Editing an antibody against Holo from Actinomycetes

The target is Holo, a protein from Actinomycetes, with this sequence: MTQQTTAPIDVIKEWILGKHEDRTDVAADEDLIENRLVDSLSFVEFVFLIEETAGVEIDLDNLDINDVRTLDAIEKRFLAG

The starting binder is an antibody Fv, a pair of heavy and light variable domains: VH: QVQLQESGPGLVKPSETLSLTCTVSGFSISSHANHWVRQAPGKGLEWLGVILPTGTVKYNTPFTSRLTISVDTSKNQFSLKLSSVTAADTAVYYCARSELGPIDHWGQGTLVTVSS VL: EIVLTQSPDFQSVTPKEKVTITCRASQSARGRLHWYQQKPDQSPKLLIKHVSTLVSGIPSRFSGSGSGTDFTLTINSLEAEDAATYYCQQSRRHPFTFGQGTKLEIK

Modelled complex:
């Protein structure tokens, strides 16, 4: 098996897939909140994962939910260099 | 099973460069933030720096001029180079992985002594 | 930088007693506060993550509490094997920081 370099967004994606054994993929524009791939029980951990991956602090009181609603949004807001 | 293992010379001469490698297994190094932490004999834990999944490195302030952390994803290894060492750099050096903030796995640590 | 100050630095304790260790942060840790145990000649071991979440496999006599800048690690009914040095650590901001440590010894 060839070792592959993972993009930072794939860290987020694989965390989501690890919590949903019925899923094999998550589309980049798929709504993570509406489709309950991230719910109220996992949201805080999800934010912690983004913080660690990107090396930033996220203030939950001031977070625009649309910035974390899709893999594309997360990548653009937090991981684009 | 997640494992981290430090390797490198245990004795370094003053003014030279301390160089260590951490080999990880049980996870891809690019899937987590990975850290270097040291502990001088009889002293507390001192965070040195981290390499993030993005490839970004963050250093503790006193070390920004002397410390380099780098990664080799093909070997699942990351490394530390600390230049211009003195006796004050004598410590056990740990590599470690964090999971959602806390450091959940630590290497066994390797003692590096800076001595003439 | 967020400085963590632990109290006490050292405590000699009798088995079965309740032990309390405090950690005070110079700025709010905002729930990103964790506790480690380190026995002589061993690597640190994560005990409690995010203030109060006990790590799988850690005995239930350990608990954590607090918020903002003031945090507490509690050991209910201390056992001899709990003799160790304990550290708090924050992951809110880089650089990550540790408290200076609290050493517990058995009387």
């Amino acid at each position: 098996m060839t070792q592959q370099t993972t993009a930072p967004i794939d860290v987020i994606k694989e965390w989501i897939l690890g919590k949903h054994e019925d899923r094999t993929d998550v589309a980049a524009d798929e709504d993570l909140i509406e489709n309950r791939l991230v719910d109220s029980l996992s949201f805080v951990e999800f934010v912690f994962l983004i913080e660690e991956t990107a090396g930033v602090e996220i203030d939950l009181d001031n977070l625009d939910i649309n910035d974390v609603r899709t893999l594309d949004a997360i990548e653009k807001r937090f991981l684009a260099g | 099973q997640v494992q981290l293992q430090e390797s490198g010379p245990g004795l370094v001469k003053p003014s030279e460069t301390l160089s260590l490698t951490c080999t990880v297994s049980g996870f891809s190094i690019s899937s987590h933030a990975n850290h270097w932490v040291r502990q001088a004999p009889g002293k507390g834990l001192e965070w040195l720096g981290v390499i993030l999944p993005t490839g970004t490195v963050k250093y503790n302030t006193p070390f920004t001029s002397r410390l380099t952390i780098s990664v080799d994803t093909s070997k699942n290894q990351f490394s530390l180079k600390l230049s211009s060492v003195t006796a004050a750099d004598t410590a056990v050096y740990y590599c470690a992985r964090s999971e959602l903030g806390p450091i959940d796995h630590w290497g066994q640590g390797t003692l590096v002594t800076v001595s003439s | 930088e967020i400085v963590l100050t632990q109290s006490p630095d050292f405590q000699s304790v009798t088995p079965k007693e309740k032990v309390t260790i405090t950690c005070r942060a110079s700025q709010s840790a905002r729930g990103r506060l964790h506790w480690y145990q380190q026995k002589p000649d061993q690597s640190p071991k994560l005990l409690i993550k995010h203030v109060s979440t006990l790590v799988s496999g850690i005995p239930s006599r350990f608990s954590g509490s607090g918020s903002g800048t003031d945090f507490t690690l509690t050991i209910n009914s201390l056992e001899a094997e709990d003799a160790a040095t304990y550290y708090c650590q924050q992951s809110r901001r880089h650089p990550f920081t540790f408290g200076q440590g609290t050493k517990l010894e058995i009387k």

The site centers on a helical stretch of the target, where hydrophobic Phe48 and Leu49 lie among acidic Glu45, Glu51 and Glu52. Thr53 and Ala54 lead into a loop carrying Gly55 and Glu57, while Pro8 and Val11 add a nonpolar patch from near the N-terminus. Antibody residues are always labelled heavy or light and are numbered sequentially along each chain; residues with neither label belong to the target. All structures and binding outcomes here are predictions, with no experimental measurements behind them.

The first mutant puts leucine in place of heavy Gly101, in CDR-H3, and lysine in place of light Arg32, in CDR-L1. The glycine makes a backbone hydrogen bond to Glu52. The arginine rests on Phe48, forms a salt bridge with Glu51 and bonds to the Ile58 backbone. Predicted affinity increases, and this becomes the parent sequence, the base for further edits. The leucine keeps the backbone bond and packs against Glu52 and Phe48, while heavy Leu100 lets go of Phe48. The lysine retains Phe48 and Glu51. Covering an aromatic ring with a new nonpolar side chain plausibly helps, though either edit could be responsible.

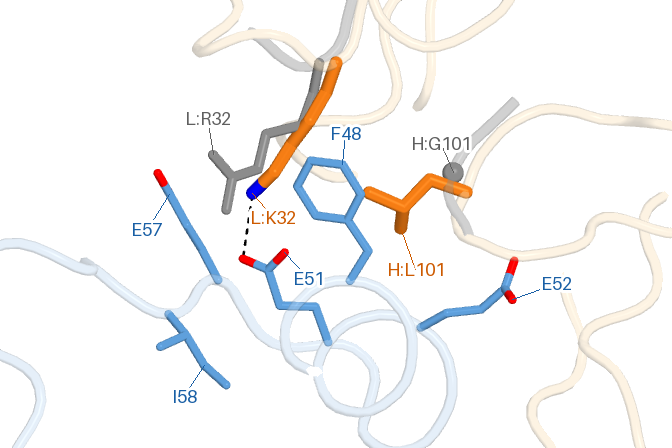
Lysine in place of light Arg32 and leucine in place of heavy Gly101 near Phe48, Glu51 and Glu52, with old side chains gray, new ones orange and target residues blue. Dashes in these pictures mark polar contacts in a single prediction; some don't hold up in repeat predictions, and the text doesn't count them.

Next come histidine in place of heavy Glu99, leucine in place of light Gly31 and tyrosine in place of light His94. The glutamate grazes Glu52, the glycine has no lasting contact, and the old histidine, in CDR-L3, lies against Gly55. The combination is predicted to stabilize the complex, and all three edits join the parent sequence. Light Leu31 now reaches Phe48, light Tyr94 covers Gly55, and heavy His99 brushes Trp15 and Glu52. Burying more of Phe48 and removing a negative charge near Glu52 may both contribute.

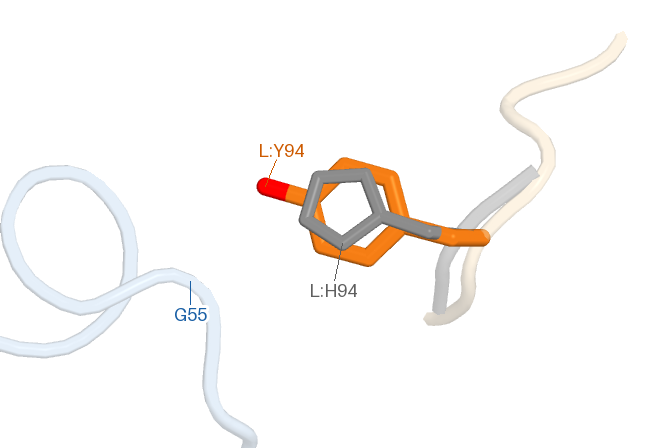
Tyrosine in place of light His94, beside target Gly55.

Glycine in place of heavy Ser28 is paired with histidine in place of light Arg92. The serine, in CDR-H1, skims Thr5 and Thr6, while the arginine packs against Glu57 and forms a salt bridge with it. Predicted affinity is about the same, so the parent sequence stays. The glycine makes no stable contact, and the histidine remains against Glu57 with a hydrogen bond, which may substitute for the charge pair. Elsewhere, heavy Lys58 picks up Gly55 and light Leu31 leaves Phe48.

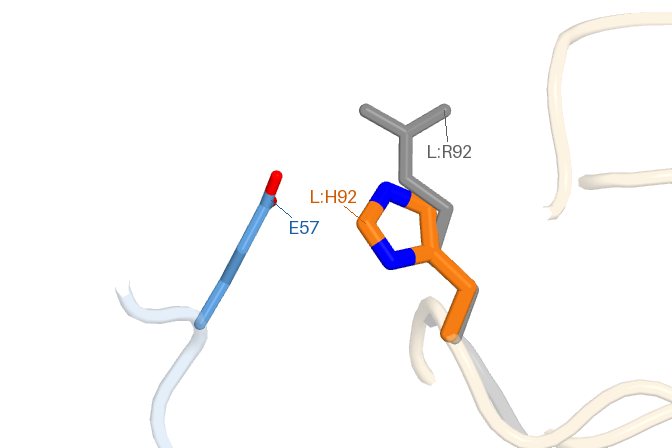
Histidine in place of light Arg92, beside target Glu57.

In CDR-H2, a mutant has arginine in place of heavy Leu52 and tyrosine in place of heavy Pro53. The leucine lightly touches the stretch from Glu52 to Gly55, and the proline sits against Val11 and Thr53. Predicted affinity decreases sharply, and neither edit is kept. The new residues touch what the old ones did, but heavy Leu101 loses its backbone bond to Glu52 and light Tyr94 comes off Gly55. The added bulk may keep the neighboring loops from seating.

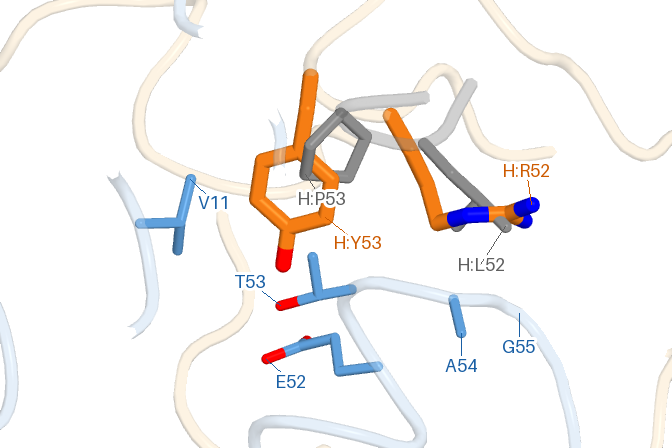
Tyrosine in place of heavy Pro53 and arginine in place of heavy Leu52, with target Val11 and Glu52 through Gly55.

Another mutant combines tyrosine in place of heavy Pro53 with asparagine in place of heavy Ala33. The proline contacts Val11 and Thr53, and the alanine rests on Glu52. This pair is predicted to destabilize the complex greatly and is dropped. The antibody shifts, and although the tyrosine adds Pro8 and other contacts appear, heavy Ser98 and heavy Leu100 lose their hydrogen bonds to Glu52. Both mutants with this tyrosine disturb bonds to Glu52, suggesting that a large ring fits poorly here.

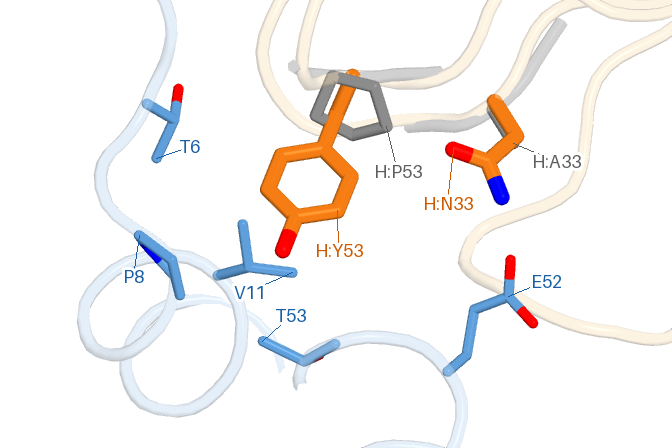
Tyrosine in place of heavy Pro53 and asparagine in place of heavy Ala33 near target Pro8, Val11, Glu52 and Thr53, with the old binder overlaid on the new pose.

Within CDR-H3, glutamate goes in place of heavy His99 and arginine in place of heavy Leu101. The histidine only brushes Trp15 and Glu52, whereas the leucine packs against Phe48 and Glu52. The result is a large decrease in predicted affinity, and the parent sequence stands. The arginine keeps Phe48 and the backbone bond to Glu52 but no longer packs against that glutamate. The lost packing could matter, as could repulsion from the restored heavy Glu99, which grazes Glu52.

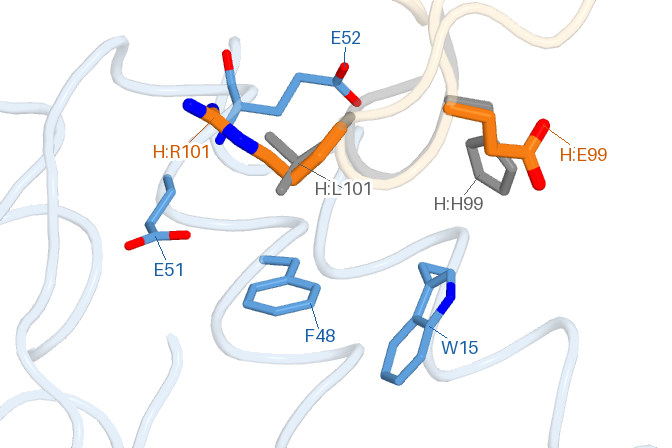
Arginine in place of heavy Leu101 and glutamate in place of heavy His99, with target Trp15, Phe48, Glu51 and Glu52.

Arginine in place of heavy Leu101 is also tried with lysine in place of light Arg92 and tyrosine in place of light Arg93. The leucine lies on Phe48 and Glu52, and both old arginines form salt bridges with Glu57. Predicted affinity decreases steeply, and the edits are discarded. The lysine preserves its salt bridge, and the tyrosine packs against and hydrogen bonds to Glu57. Heavy Arg101 again lacks the packing on Glu52, which makes it the likeliest cause, although it is never tested alone.

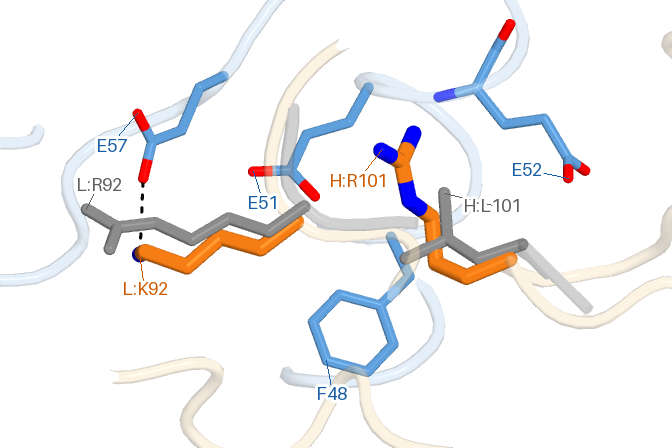
Arginine in place of heavy Leu101 and lysine in place of light Arg92, with target Phe48, Glu51, Glu52 and Glu57.

The next edits are tryptophan in place of heavy Leu100 and isoleucine in place of light His50. The leucine lies against Glu45 and Leu49 and bonds to Glu52 through its backbone; the histidine, in CDR-L2, touches Phe48. Together they are predicted to destabilize the complex severely, so neither is retained. The isoleucine meets Glu45 and Phe48, and the tryptophan reaches Val11, Leu49 and Glu52. The antibody moves, however, and heavy Ala33, heavy Ser98 and the backbone at heavy position 100 all release Glu52. The indole is probably too large for the leucine's space.

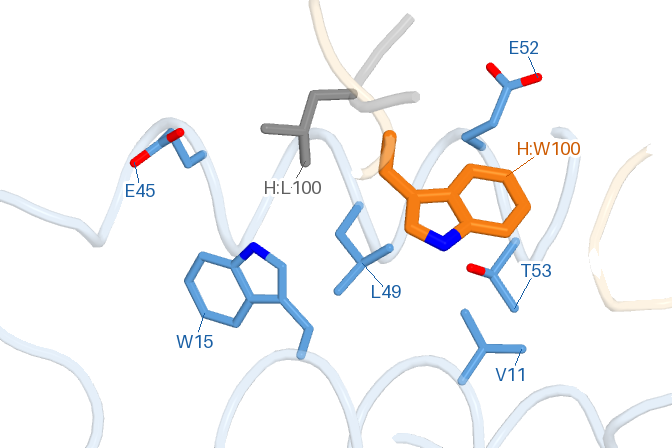
Tryptophan in place of heavy Leu100, among target Val11, Trp15, Glu45, Leu49 and Glu52.

Glycine in place of heavy Ser30 comes with glutamine in place of light Arg93. The serine skims Thr6 and Val11, and the arginine pairs with Glu57. Predicted affinity hardly moves, and the parent sequence is unchanged. The glycine just reaches Val11, and the glutamine only grazes Glu57. That salt bridge seems dispensable, perhaps because light Arg92 still holds the same glutamate.

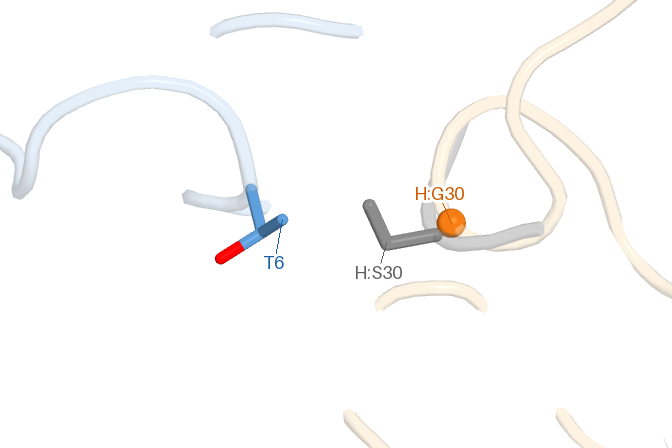
Glycine in place of heavy Ser30, near target Thr6.

Another pairing puts histidine in place of heavy Leu101, which covers Phe48 and Glu52, and asparagine in place of light Arg92, a salt bridge partner of Glu57. Predicted affinity decreases, and the mutant is set aside. The histidine keeps the backbone bond to Glu52 and both packs against and hydrogen bonds to Glu51 and Phe48, the latter bond going to its backbone. The asparagine scarcely reaches Glu57, and light Leu31 loses Phe48. The new polar contacts apparently fail to repay the lost packing, the lost salt bridge or both.

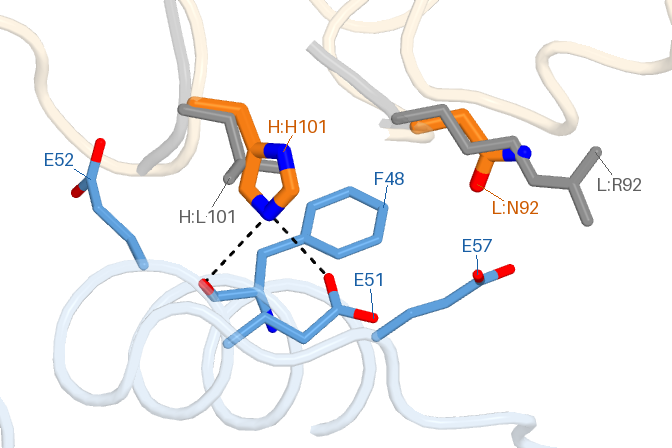
Histidine in place of heavy Leu101 and asparagine in place of light Arg92, with target Phe48, Glu51, Glu52 and Glu57.

A triple mutant has phenylalanine in place of heavy Pro53, aspartate in place of heavy Ser98 and histidine in place of light Arg93. The proline touches Val11 and Thr53, the serine hydrogen bonds to Glu52, and the arginine pairs with Glu57. These edits are predicted to destabilize the complex strongly and go no further. The modelled arrangement is too uncertain to read contacts from. On chemical grounds, an aspartate next to Glu52 should be repelled, and the phenylalanine may crowd the interface.

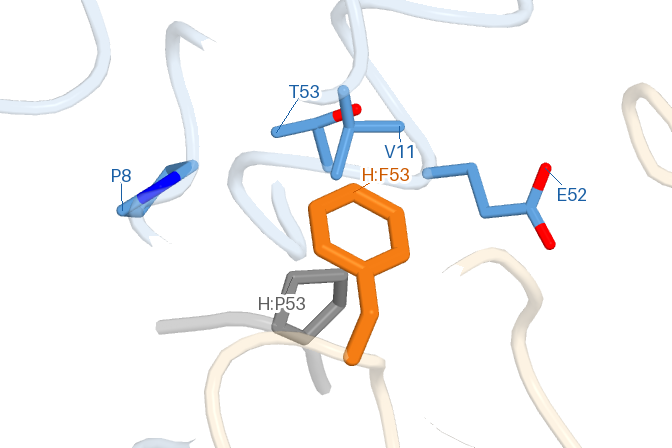
Phenylalanine in place of heavy Pro53, with target Pro8, Val11, Glu52 and Thr53.

Valine in place of heavy Pro53 is combined with lysine in place of heavy Leu101 and histidine in place of light Tyr94. The proline rests on Val11 and Thr53, the leucine on Phe48 and Glu52, and the tyrosine on Gly55. There is a decrease in predicted affinity, so the parent sequence remains. The valine keeps the proline's partners and adds Pro8 and a backbone bond to Gln4, while the lysine forms a salt bridge with Glu51. Against that, the lysine does not pack on Glu52, the histidine has no steady partner, and light Leu31 leaves Phe48. These packing losses may outweigh the gains.

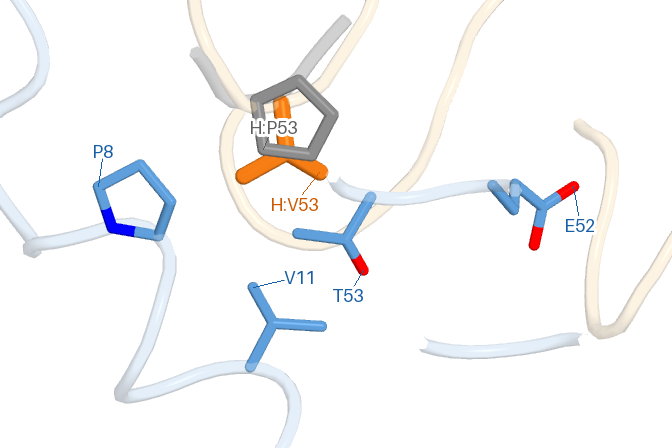
Valine in place of heavy Pro53, with target Pro8, Val11, Glu52 and Thr53.

Then come asparagine in place of heavy Thr54, methionine in place of light His50 and tyrosine in place of light Arg93. The old residues contact Pro8, Phe48 and Glu57, respectively. The set is predicted to destabilize the complex and is not adopted. The asparagine keeps Pro8 and adds hydrogen bonds to the backbones of Thr53 and Ala54, and the methionine stays on Phe48. The tyrosine only brushes Glu57, and light Leu31 slips off Phe48. Similar losses are tolerated in other mutants, so the contacts do not clearly explain this result.

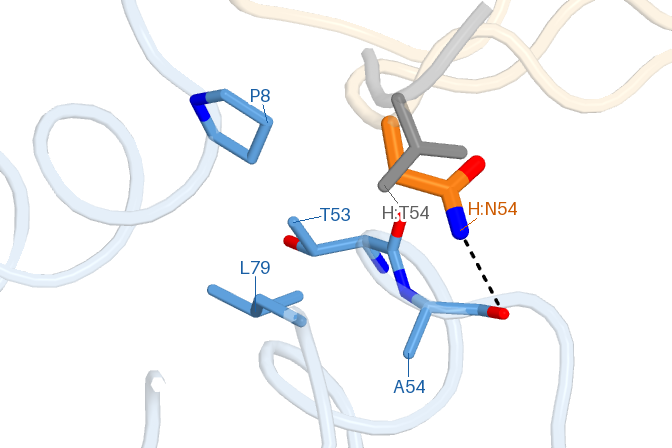
Asparagine in place of heavy Thr54, with target Pro8, Thr53, Ala54 and Leu79.

Threonine in place of heavy Ser31 accompanies alanine in place of heavy Pro102. The serine grazes Thr6 and Val11, and the proline has no lasting contact with the target. Predicted affinity holds roughly level, leaving the parent sequence as it is. The threonine skims Val11, the alanine stays clear, and heavy Lys58 picks up Gly55. Both edited positions probably contribute little directly.

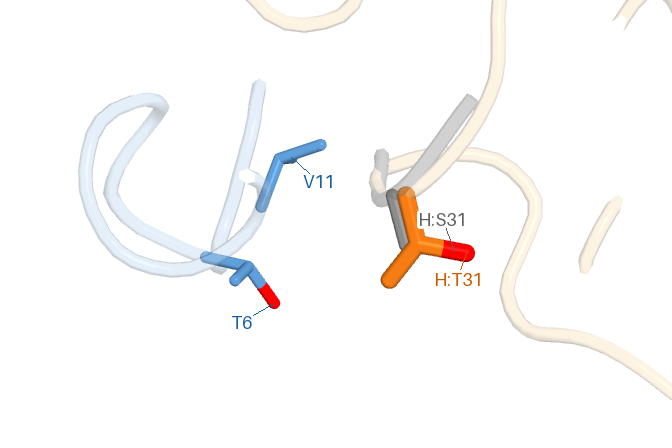
Threonine in place of heavy Ser31, near target Thr6 and Val11.

A further mutant has asparagine in place of heavy Ser28 and tyrosine in place of light Arg30. The serine brushes Thr5 and Thr6. The arginine, which forms salt bridges with Glu57 and Asp59 in the starting complex, only grazes Glu57 in the parent sequence. The edits are predicted neither to stabilize nor to destabilize the complex appreciably, and are not carried forward. The asparagine bonds to the Gln4 backbone, and the tyrosine remains at the fringe of Glu57. A bond to a probably flexible terminus may be worth little.

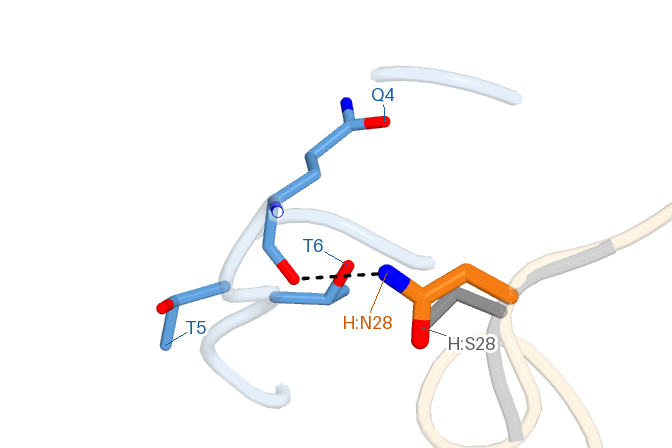
Asparagine in place of heavy Ser28, near target Gln4, Thr5 and Thr6.

The best design overall is the second mutant, which carries heavy His99, heavy Leu101, light Leu31, light Lys32 and light Tyr94. Its interface is modelled with confidence, and its predicted affinity is far higher than at the start.

Its sequence is: VH: QVQLQESGPGLVKPSETLSLTCTVSGFSISSHANHWVRQAPGKGLEWLGVILPTGTVKYNTPFTSRLTISVDTSKNQFSLKLSSVTAADTAVYYCARSHLLPIDHWGQGTLVTVSS VL: EIVLTQSPDFQSVTPKEKVTITCRASQSARLKLHWYQQKPDQSPKLLIKHVSTLVSGIPSRFSGSGSGTDFTLTINSLEAEDAATYYCQQSRRYPFTFGQGTKLEIK

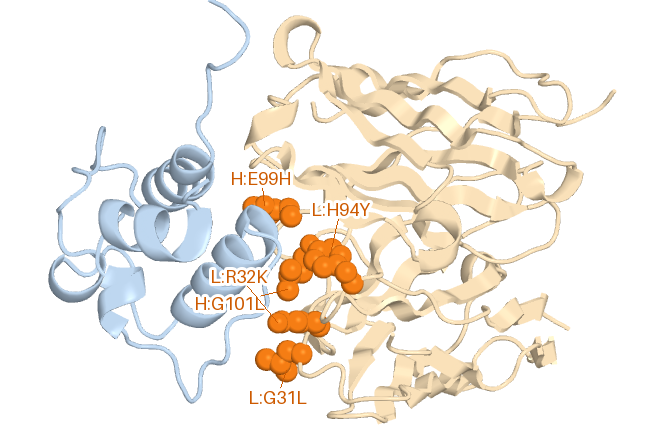
The whole final complex, with the target pale blue, the binder pale orange and the side chains that differ from the start as orange spheres.

Against this target, the predictions favor a binder that surrounds Phe48 while keeping its hydrogen bonds to Glu52. Heavy Leu101 and light Leu31 supply nonpolar cover for the ring, alongside light His50 and light Lys32, which also pairs with Glu51. Glu52 is held by small heavy Ala33, neutral polar heavy Ser98 and the backbones of heavy Leu100 and heavy Leu101. Around this core, the favored side chains are a medium-sized hydrophobic one at heavy 100 against Leu49, compact ones at heavy 53 and 54 against Val11 and Pro8, a ring at light 94 over Gly55, and a positive or hydrogen-bonding one at light 92 that can reach Glu57.

Because the edits come in groups, the cautions are inferences. The predictions argue against aromatic bulk at heavy 53 or 100, acidic residues beside Glu52, and basic or polar replacements for heavy Leu101, however inviting the acidic surface looks. Heavy positions 28, 30, 31 and 102 and light position 30 tolerate the changes tried, as light 93 tolerates glutamine. Preserving the fit around Phe48 and Glu52 appears to matter more for predicted affinity than adding contacts at the rim.